# Designing an antibody Fv against a Nitrospirota isomerase

The target is 5-carboxymethyl-2-hydroxymuconate isomerase from Nitrospirota.

Target sequence: MPHVVIESTGELQAVYQAFAPMLQRTEGEIVKVQECYLAKSGREALLDAVVIEQGTARSFFIQLKRHETTITVRLLPATDPEKTPAVKKAMALVAGLIRKVYPASRYGKTNLQEYLESPVSM

Starting heavy and light chains, each numbered sequentially: VH: EVQLVESGGGLVQPGGSLRLSCAASGFTFSSYNMHWVRQATGKGLEWVSGIITSGKTYYPDSVKGRFTISRENAKNSLYLQMNSLRAGDTAVYYCARGMPGSPSPFGPMDVWGQGTTVTVSS VL: DIQMTQSPSTLSASVGDRVTITCRASQSIFFFLAWYQQKPGKAPKLLIYKASSLHSGVPSRFSGSGSGTEFTLTISSLQPDDFATYYCKQGFSLPTFGQGTKVEIK

This is the structural model for those sequences.
């Protein structure tokens, strides 16, 4: 299962407040993160993502969970998308947003390292 | 004229097997996620299986390994093979259609059949 | 598993009453909540999906609200056709239903 652990004591409220729709467009591929929903507890958030690759659209949620020293980025099981490169890029965009909000944070355990070495600009 | 009609219920001894069928009509069957939900007499609803358009299947722990959901798109038919039946499996079994437009394998169920009764008794 | 708890288990009401049924999830399910109506001897019928969206053909006296862990179904003015059992169901993970709320004539 694709995942990113981010070592941070930061609250998800700040990620939610900083969120703006994200778009990454490359040849034959569109990756969009279009909405952020924060749980009342502040310890979980969902990000509404859509990817288009080779003419196929996939809609899914990316799930953030805050633990005492980490924020985890995972795919929400309730949407269970095919784990394509475009889906993994969407997760990397979200991880990058968290790093932008918390610049002192660091990537911890992950199987998406290939996608995280591309900085999110704009 | 969307319809789901269950059949194959009956009386069976513990340890026995039954195969339930659900005949679908009035919609493009292959485009919809499908579910089985059961209800014991005087009790609440319990989701017992789902199958999405790709053919991926889902089960709760209470039936995993004993029940198998399948679909035959060419025949507009959904099936539930129930093995190793127990007294606790006694219920009315409903076939249900997943609501269109949701990417979730666990989404709302907008059309239900009339149910077929399974009685497991020694 | 996510446990769904409804309250009350049974309520008595008169035609014209405002009826409120609550549903509590053991953890956040965001808006992945649906409400169903069931009458004796019949299959359930979908009323509300996404916590607050009214399903096609459902009378406007039905409404849903809430997000996260606490949700309500409201019938603004109870009609004879509304005496039934109501179930909430979460779809955030493997589906689970609340135990049901029976609405009876007072």
């Amino acid at each position: 299962m694709p995942h990113v652990v981010i070592e941070s004591t930061g609250e998800l409220q700040a990620v939610y407040q900083a969120f703006a729709p994200m778009l990454q467009r490359t040849e034959g591929e569109i990756v969009k993160v279009q909405e952020c929903y924060l749980a009342k507890s502040g310890r979980e958030a969902l990000l509404d993502a859509v990817v288009i690759e080779q003419g196929t659209a996939r809609s899914f949620f990316i799930q953030l969970k805050r633990h005492e020293t980490t924020i985890t980025v995972r795919l929400l099981p309730a949407t269970d998308p095919e784990k394509t490169p475009a889906v993994k890029k969407a997760m990397a965009l979200v991880a990058g947003l968290i790093r932008k909000v918390y610049p002192a944070s660091r990537y911890g355990k992950t199987n998406l390292q290939e996608y995280l070495e591309s900085p999110v600009s704009m | 004229e969307v319809q789901l009609v269950e059949s194959g219920g009956g009386l069976v001894q513990p340890g026995g097997s039954l195969r339930l069928s659900c005949a679908a009509s009035g919609f493009t069957f292959s485009s919809y996620n499908m579910h089985w939900v059961r209800q014991a007499t005087g009790k609440g609803l319990e989701w017992v299986s789902g199958i999405i358009t790709s053919g991926k299947t889902y089960y709760p722990d209470s039936v995993k390994g004993r029940f198998t959901i399948s679909r035959e798109n060419a025949k507009n038919s959904l099936y539930l093979q129930m093995n190793s039946l127990r007294a606790g499996d006694t219920a009315v079994y409903y076939c249900a259609r997943g609501m269109p437009g949701s990417p979730s394998p666990f989404g709302p169920m907008d059309v239900w059949g009339q149910g077929t009764t399974v009685t497991v008794s020694s | 598993d996510i446990q769904m708890t409804q309250s009350p288990s049974t309520l008595s009401a008169s035609v014209g009453d405002r009826v409120t049924i609550t549903c509590r999830a053991s953890q956040s399910i965001f808006f992945f909540l649906a409400w169903y109506q069931q009458k004796p001897g019949k299959a359930p019928k979908l009323l509300i999906y996404k916590a607050s969206s009214l399903h096609s053909g459902v009378p406007s006296r039905f409404s849903g609200s809430g997000s996260g862990t606490e949700f309500t179904l409201t019938i603004s003015s109870l009609q004879p056709d509304d005496f039934a059992t109501y179930y909430c169901k979460q779809g955030f993970s493997l589906p689970t239903f609340g135990q049901g709320t029976k609405v009876e004539i007072k």

Every structure and every shift in binding described here comes from computation, not from measurement.

## Design 1: light F30H

How does light F30H, in CDR-L1, fare against the target compared with the starting design?

It is predicted to fare worse. Light F30 lies against target Y37, A39, E44, A45 and L46, a largely hydrophobic patch formed mostly by strands. Histidine cannot be placed there with confidence, so its contacts are uncertain, but a smaller, more polar ring plausibly suits this surface less well. The starting design remains the current lead.

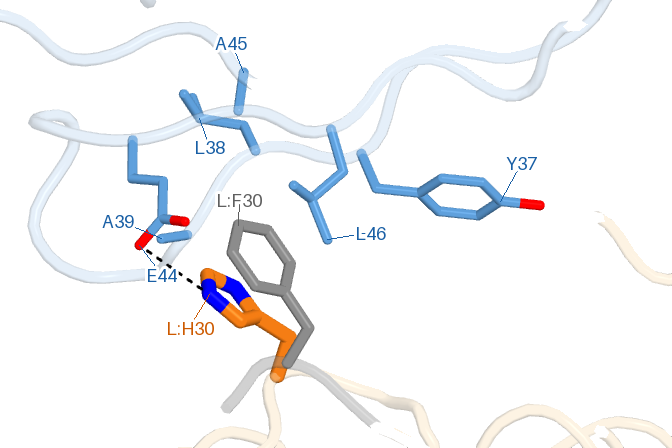
Light F30H beside target Y37, L38, A39, E44, A45 and L46, with the old side chain gray, the new one orange and target residues blue. The close-ups each come from a single predicted structure, whose polar contacts are dashed; some don't hold up in repeat predictions, and the text doesn't count them.

## Design 2: heavy P103K

If heavy P103K is made in CDR-H3, does binding suffer?

No, predicted binding improves. The proline touches only target S59. Lysine keeps that contact, adds a hydrogen bond to it, lies along target F60 and F61, and forms a salt bridge with target D48. The gain could come from the charged tip, the hydrocarbon stem or the release of proline's backbone constraint, and this change alone cannot separate them. Heavy P103K is carried forward.

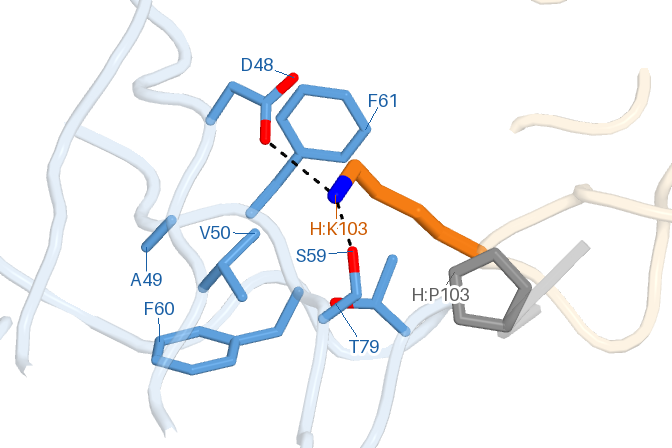
Heavy P103K with target D48, S59, F60 and F61.

## Design 3: heavy F106Y

Consider heavy F106Y, also in CDR-H3. Does it raise, lower or preserve binding?

It roughly preserves computed binding. Either ring rests on target A78, and the added hydroxyl gains no hydrogen bond to the target. Elsewhere, light F30 loses contact with target Y37. The current lead keeps its phenylalanine.

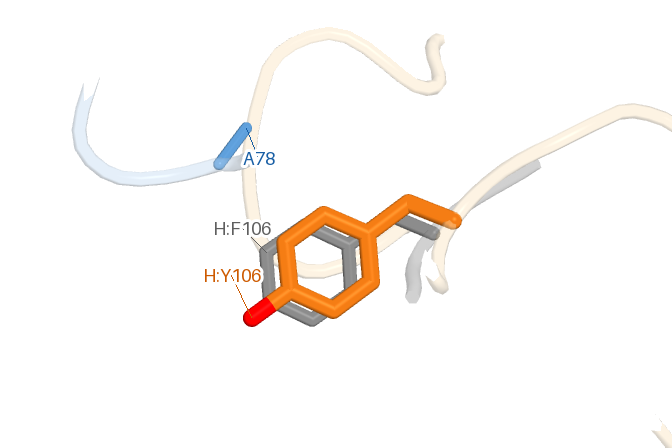
Heavy F106Y next to target A78.

## Design 4: heavy P105G

Is heavy P105G, in CDR-H3, likely to improve, impair or maintain binding?

It is expected to improve it. Proline sits against A78 in a target loop, whereas glycine forms a backbone-to-backbone hydrogen bond with that residue. Proline has no amide hydrogen to donate and restricts the chain's shape, so removing it probably lets the backbones pair. Heavy K56 also comes near the like-charged target K83, without cancelling the gain. Heavy P105G joins heavy P103K in the current lead.

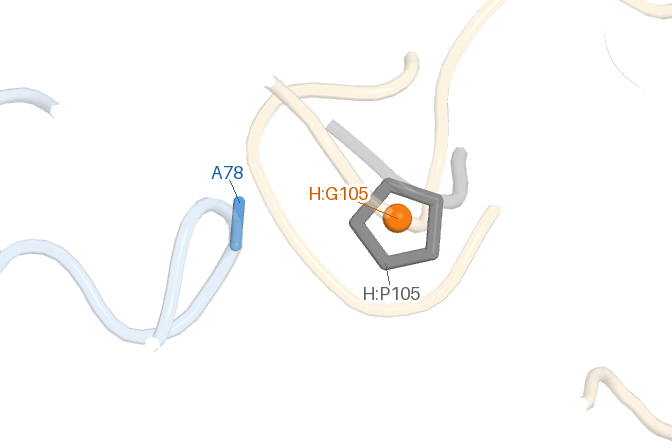
Heavy P105G next to target A78.

## Design 5: heavy G105K

How does heavy G105K, at the same position, alter the way the binder recognises the target?

Modelled recognition improves. Lysine keeps the backbone hydrogen bond with target A78, packs against that residue and adds a hydrogen bond to the backbone of target P77. Glycine's flexibility therefore seems unnecessary for the backbone pairing. The design gains even though heavy K56, in CDR-H2, loses its packing and salt bridge with target D80, along with its closeness to target K83. The current lead now carries heavy K103 and K105.

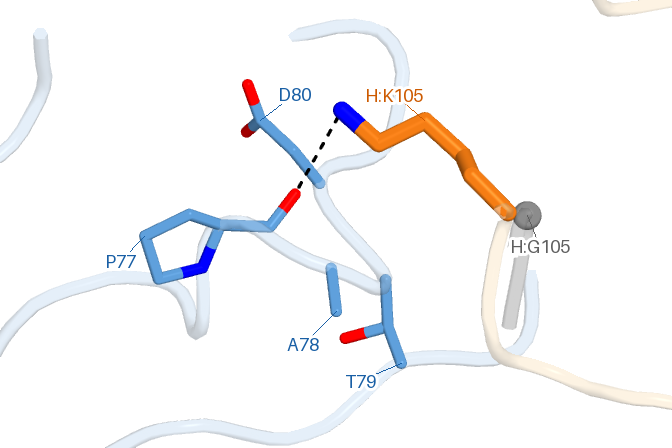
Heavy G105K with target P77, A78, T79 and D80.

## Design 6: light F30Y

How does light F30Y fare compared with the current lead?

It fares worse in the prediction. In the current lead, light F30 touches target Y37, L38, A39, E44, A45 and L46. Tyrosine retains only target Y37, A39 and L46, and nearby light F32 loses target L76. The site may have too little room for a hydroxyl, or may disfavor its polarity. The change is dropped.

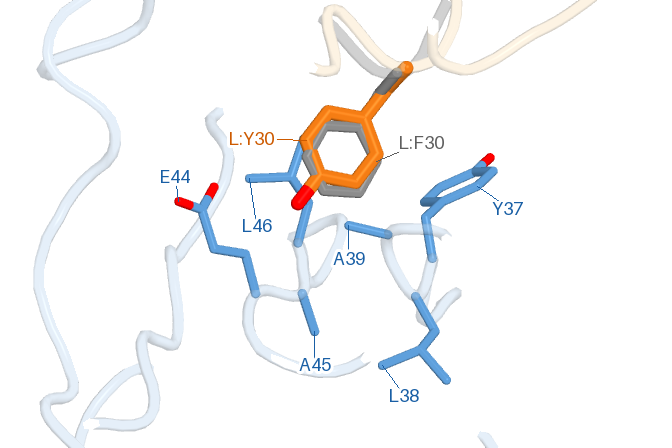
Light F30Y among target Y37, L38, A39, E44, A45 and L46.

## Design 7: light F92L

If light F92L is made in CDR-L3, does binding suffer?

Yes, binding is predicted to suffer. Phenylalanine spans target L46 and L76, while leucine reaches only the latter. Heavy K103 also loses contact with target T79. Leucine is still hydrophobic, so the ring's reach and flat face are probably what is missed. Light F92 stays.

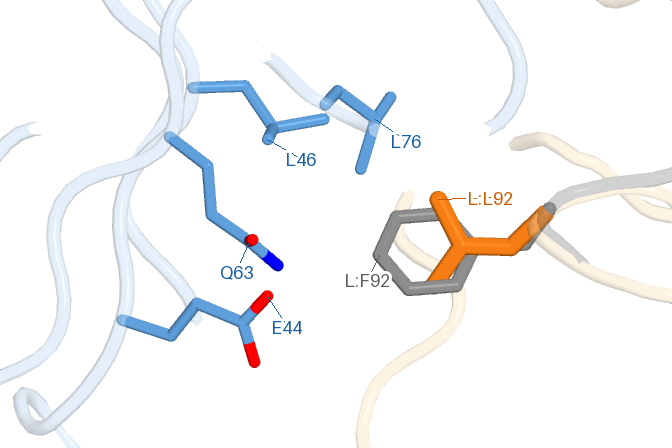
Light F92L with target E44, L46, Q63 and L76.

## Design 8: heavy K103I

Consider heavy K103I. Does it raise, lower or preserve binding?

It leaves predicted binding about the same. Isoleucine gives up the salt bridge with target D48 and the contacts with target S59, but still lies against target F60, F61 and T79. This suggests that lysine's polar bonds bring little net benefit, or that hydrophobic packing can make up for them. The current lead keeps heavy K103.

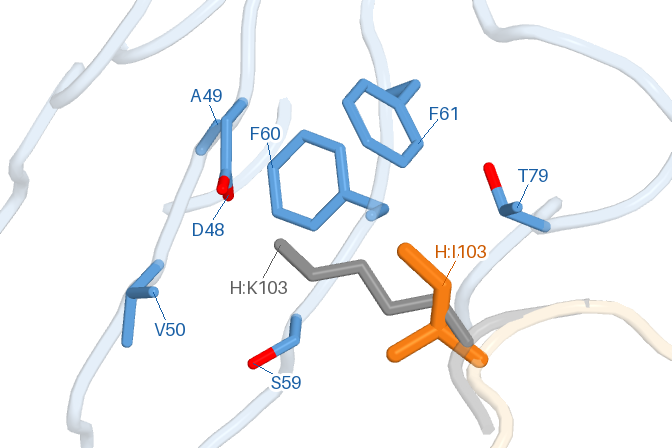
Heavy K103I with target D48, S59, F60, F61 and T79.

## Design 9: light F31I

Is light F31I, in CDR-L1, likely to improve, impair or maintain binding?

It is expected to impair it severely. Light F31 meets the aromatic residues Y37 and F61 of the target, whereas isoleucine makes no consistent target contact. A shorter, branched side chain probably cannot reach across them. The salt bridge between heavy K56 and target D80 returns but does not rescue the design, which is set aside.

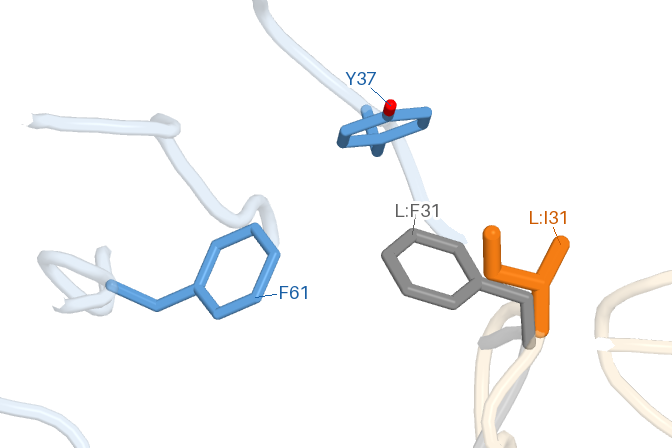
Light F31I with target Y37 and F61.

## Design 10: light F31L

How does light F31L alter recognition of the target?

Computed recognition worsens. Like isoleucine, leucine fails to hold the contacts with target Y37 and F61, which suggests that hydrophobicity without the ring is insufficient. The loss is smaller than with isoleucine, a difference these contacts do not explain. Light F31 is retained.

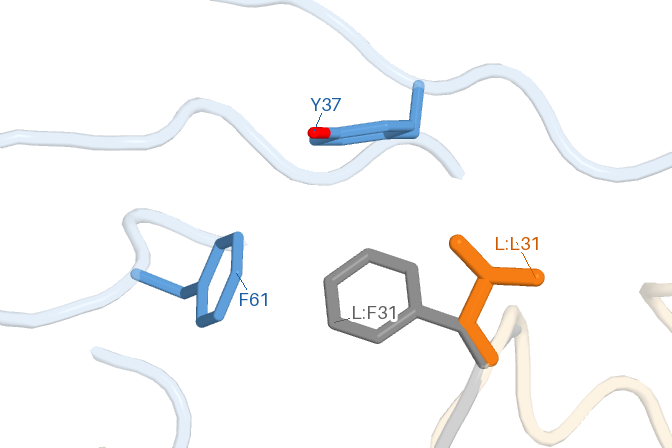
Light F31L with target Y37 and F61.

## Design 11: heavy S104L

How does heavy S104L, in CDR-H3, fare compared with the current lead?

It is predicted to fare worse. Serine only grazes target A78 and T79. Leucine settles against target A78, but heavy F106 loses its own contact there, so the added bulk may simply displace a neighbor. Heavy K56 regains its salt bridge with target D80 without making up the loss. The serine stays.

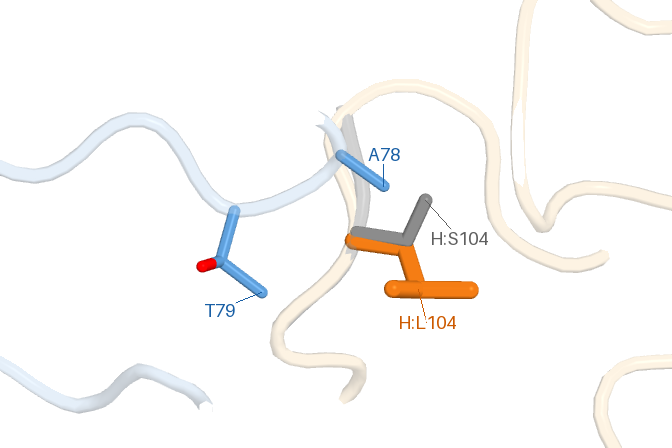
Heavy S104L beside target A78 and T79.

## Design 12: light F30A

If light F30A is made, does binding suffer?

Yes, modelled binding suffers greatly. Alanine removes the ring that covers target Y37 to A39 and E44 to L46, and its own placement is uncertain. Together with the histidine and tyrosine results, this suggests that the site favors both phenylalanine's size and its nonpolar edge. The current lead is unchanged.

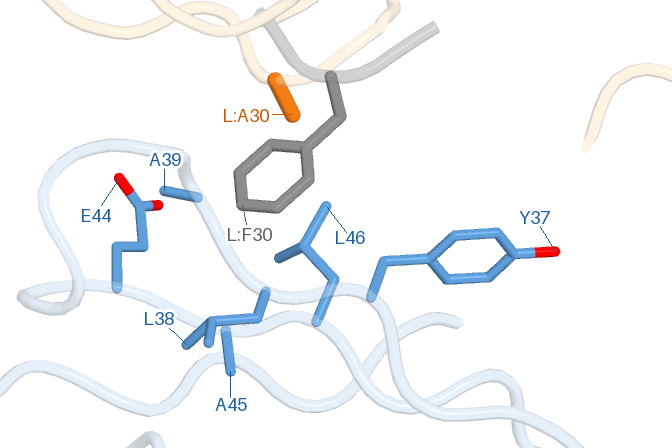
Light F30A among target Y37, L38, A39, E44, A45 and L46.

## Design 13: heavy S104I

Consider heavy S104I. Does it raise, lower or preserve binding?

It lowers predicted binding. Isoleucine repeats leucine's pattern: serine's glancing touch becomes packing against target A78, heavy F106 loses that residue, and heavy K56 pairs with target D80 again. The repetition supports the idea that hydrophobic bulk here crowds the loop. Heavy S104 is kept.

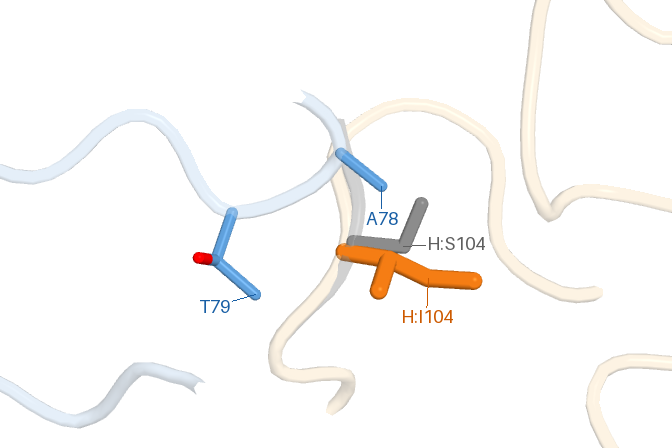
Heavy S104I beside target A78 and T79.

## Design 14: heavy K103L

Is heavy K103L likely to improve, impair or maintain binding?

It is expected to roughly maintain it. Leucine keeps only the contact with target F61, losing those with target D48, S59, F60 and T79. The contacts do not explain why this costs so little, though they hint that target F61 is the partner that matters. The lysine remains in the current lead.

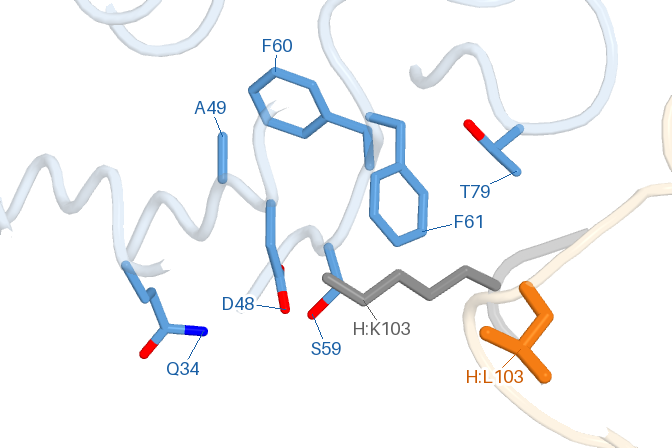
Heavy K103L with target Q34, D48, S59, F60, F61 and T79.

## Design 15: heavy K103V

How does heavy K103V alter recognition of the target?

Predicted recognition is essentially unchanged. Valine touches target S59, F61 and T79, without lysine's salt bridge, hydrogen bond or contact with target F60. Lysine, isoleucine, leucine and valine all reach target F61, which the original proline does not, and all free the backbone from proline's ring. Either shared feature could account for their similar results. The change is not adopted.

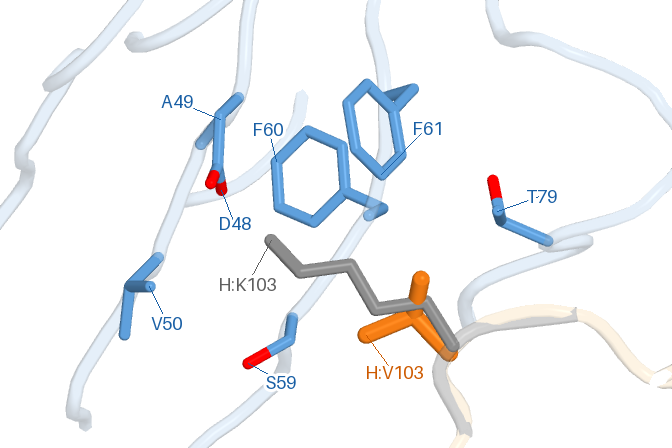
Heavy K103V with target D48, S59, F60, F61 and T79.

## Design 16: light S28R

How does light S28R, in CDR-L1, fare compared with the current lead?

It is predicted to fare far worse. Serine just brushes target A39, while arginine forms a salt bridge with target E44. Heavy K56 also regains its bridge with target D80, and heavy K103 loses target T79. These contacts do not account for so large a drop, although ordering a long, charged side chain and stripping it of water may carry a cost. Light S28 stays.

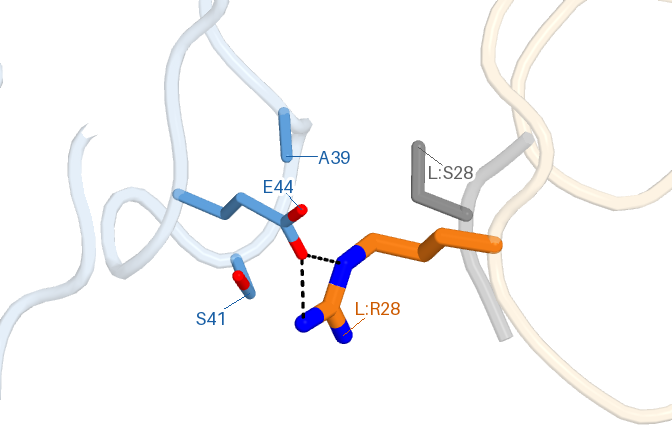
Light S28R with target A39, S41 and E44.

## Which design comes out best?

Design 5 does, carrying heavy P103K and heavy P105K, the latter reached by way of glycine. It is predicted to bind far better than the starting design, and its interface is modelled with confidence.

Final sequence: VH: EVQLVESGGGLVQPGGSLRLSCAASGFTFSSYNMHWVRQATGKGLEWVSGIITSGKTYYPDSVKGRFTISRENAKNSLYLQMNSLRAGDTAVYYCARGMPGSKSKFGPMDVWGQGTTVTVSS VL: DIQMTQSPSTLSASVGDRVTITCRASQSIFFFLAWYQQKPGKAPKLLIYKASSLHSGVPSRFSGSGSGTEFTLTISSLQPDDFATYYCKQGFSLPTFGQGTKVEIK

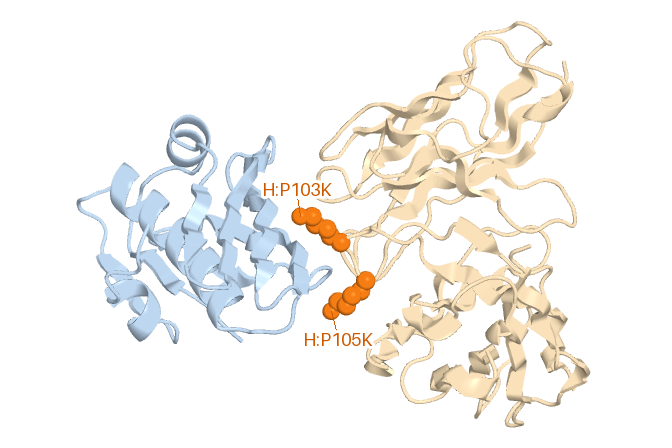
The final complex, with the target pale blue, the binder pale orange and the changed side chains, heavy K103 and K105, as orange spheres.

## What does this target want from a binder?

The predictions favor phenylalanines over the target's hydrophobic strand surface. Light F30 covers target Y37 to A39 and E44 to L46, and light F31 meets target Y37 and F61. Light F92 spans target L46 and L76. Light F32 touches target L46, F61 and L76, though it is never varied.

In CDR-H3, they favor replacing the prolines at heavy 103 and 105. Heavy 103 suits a side chain that reaches target F61, with lysine, isoleucine, leucine and valine doing about equally well. Heavy 105 suits a backbone able to hydrogen-bond with target A78, and lysine, which also bonds to the backbone of target P77, does best of those tried. Heavy 106 rests on target A78 as either phenylalanine or tyrosine.

The predictions argue against smaller or more polar residues at light 30, aliphatic replacements at light 31 and 92, hydrophobic bulk at heavy 104 and arginine at light 28. They also give little reason to pursue salt bridges for their own sake: the best design lacks the one to target D80, and several poorer designs have it.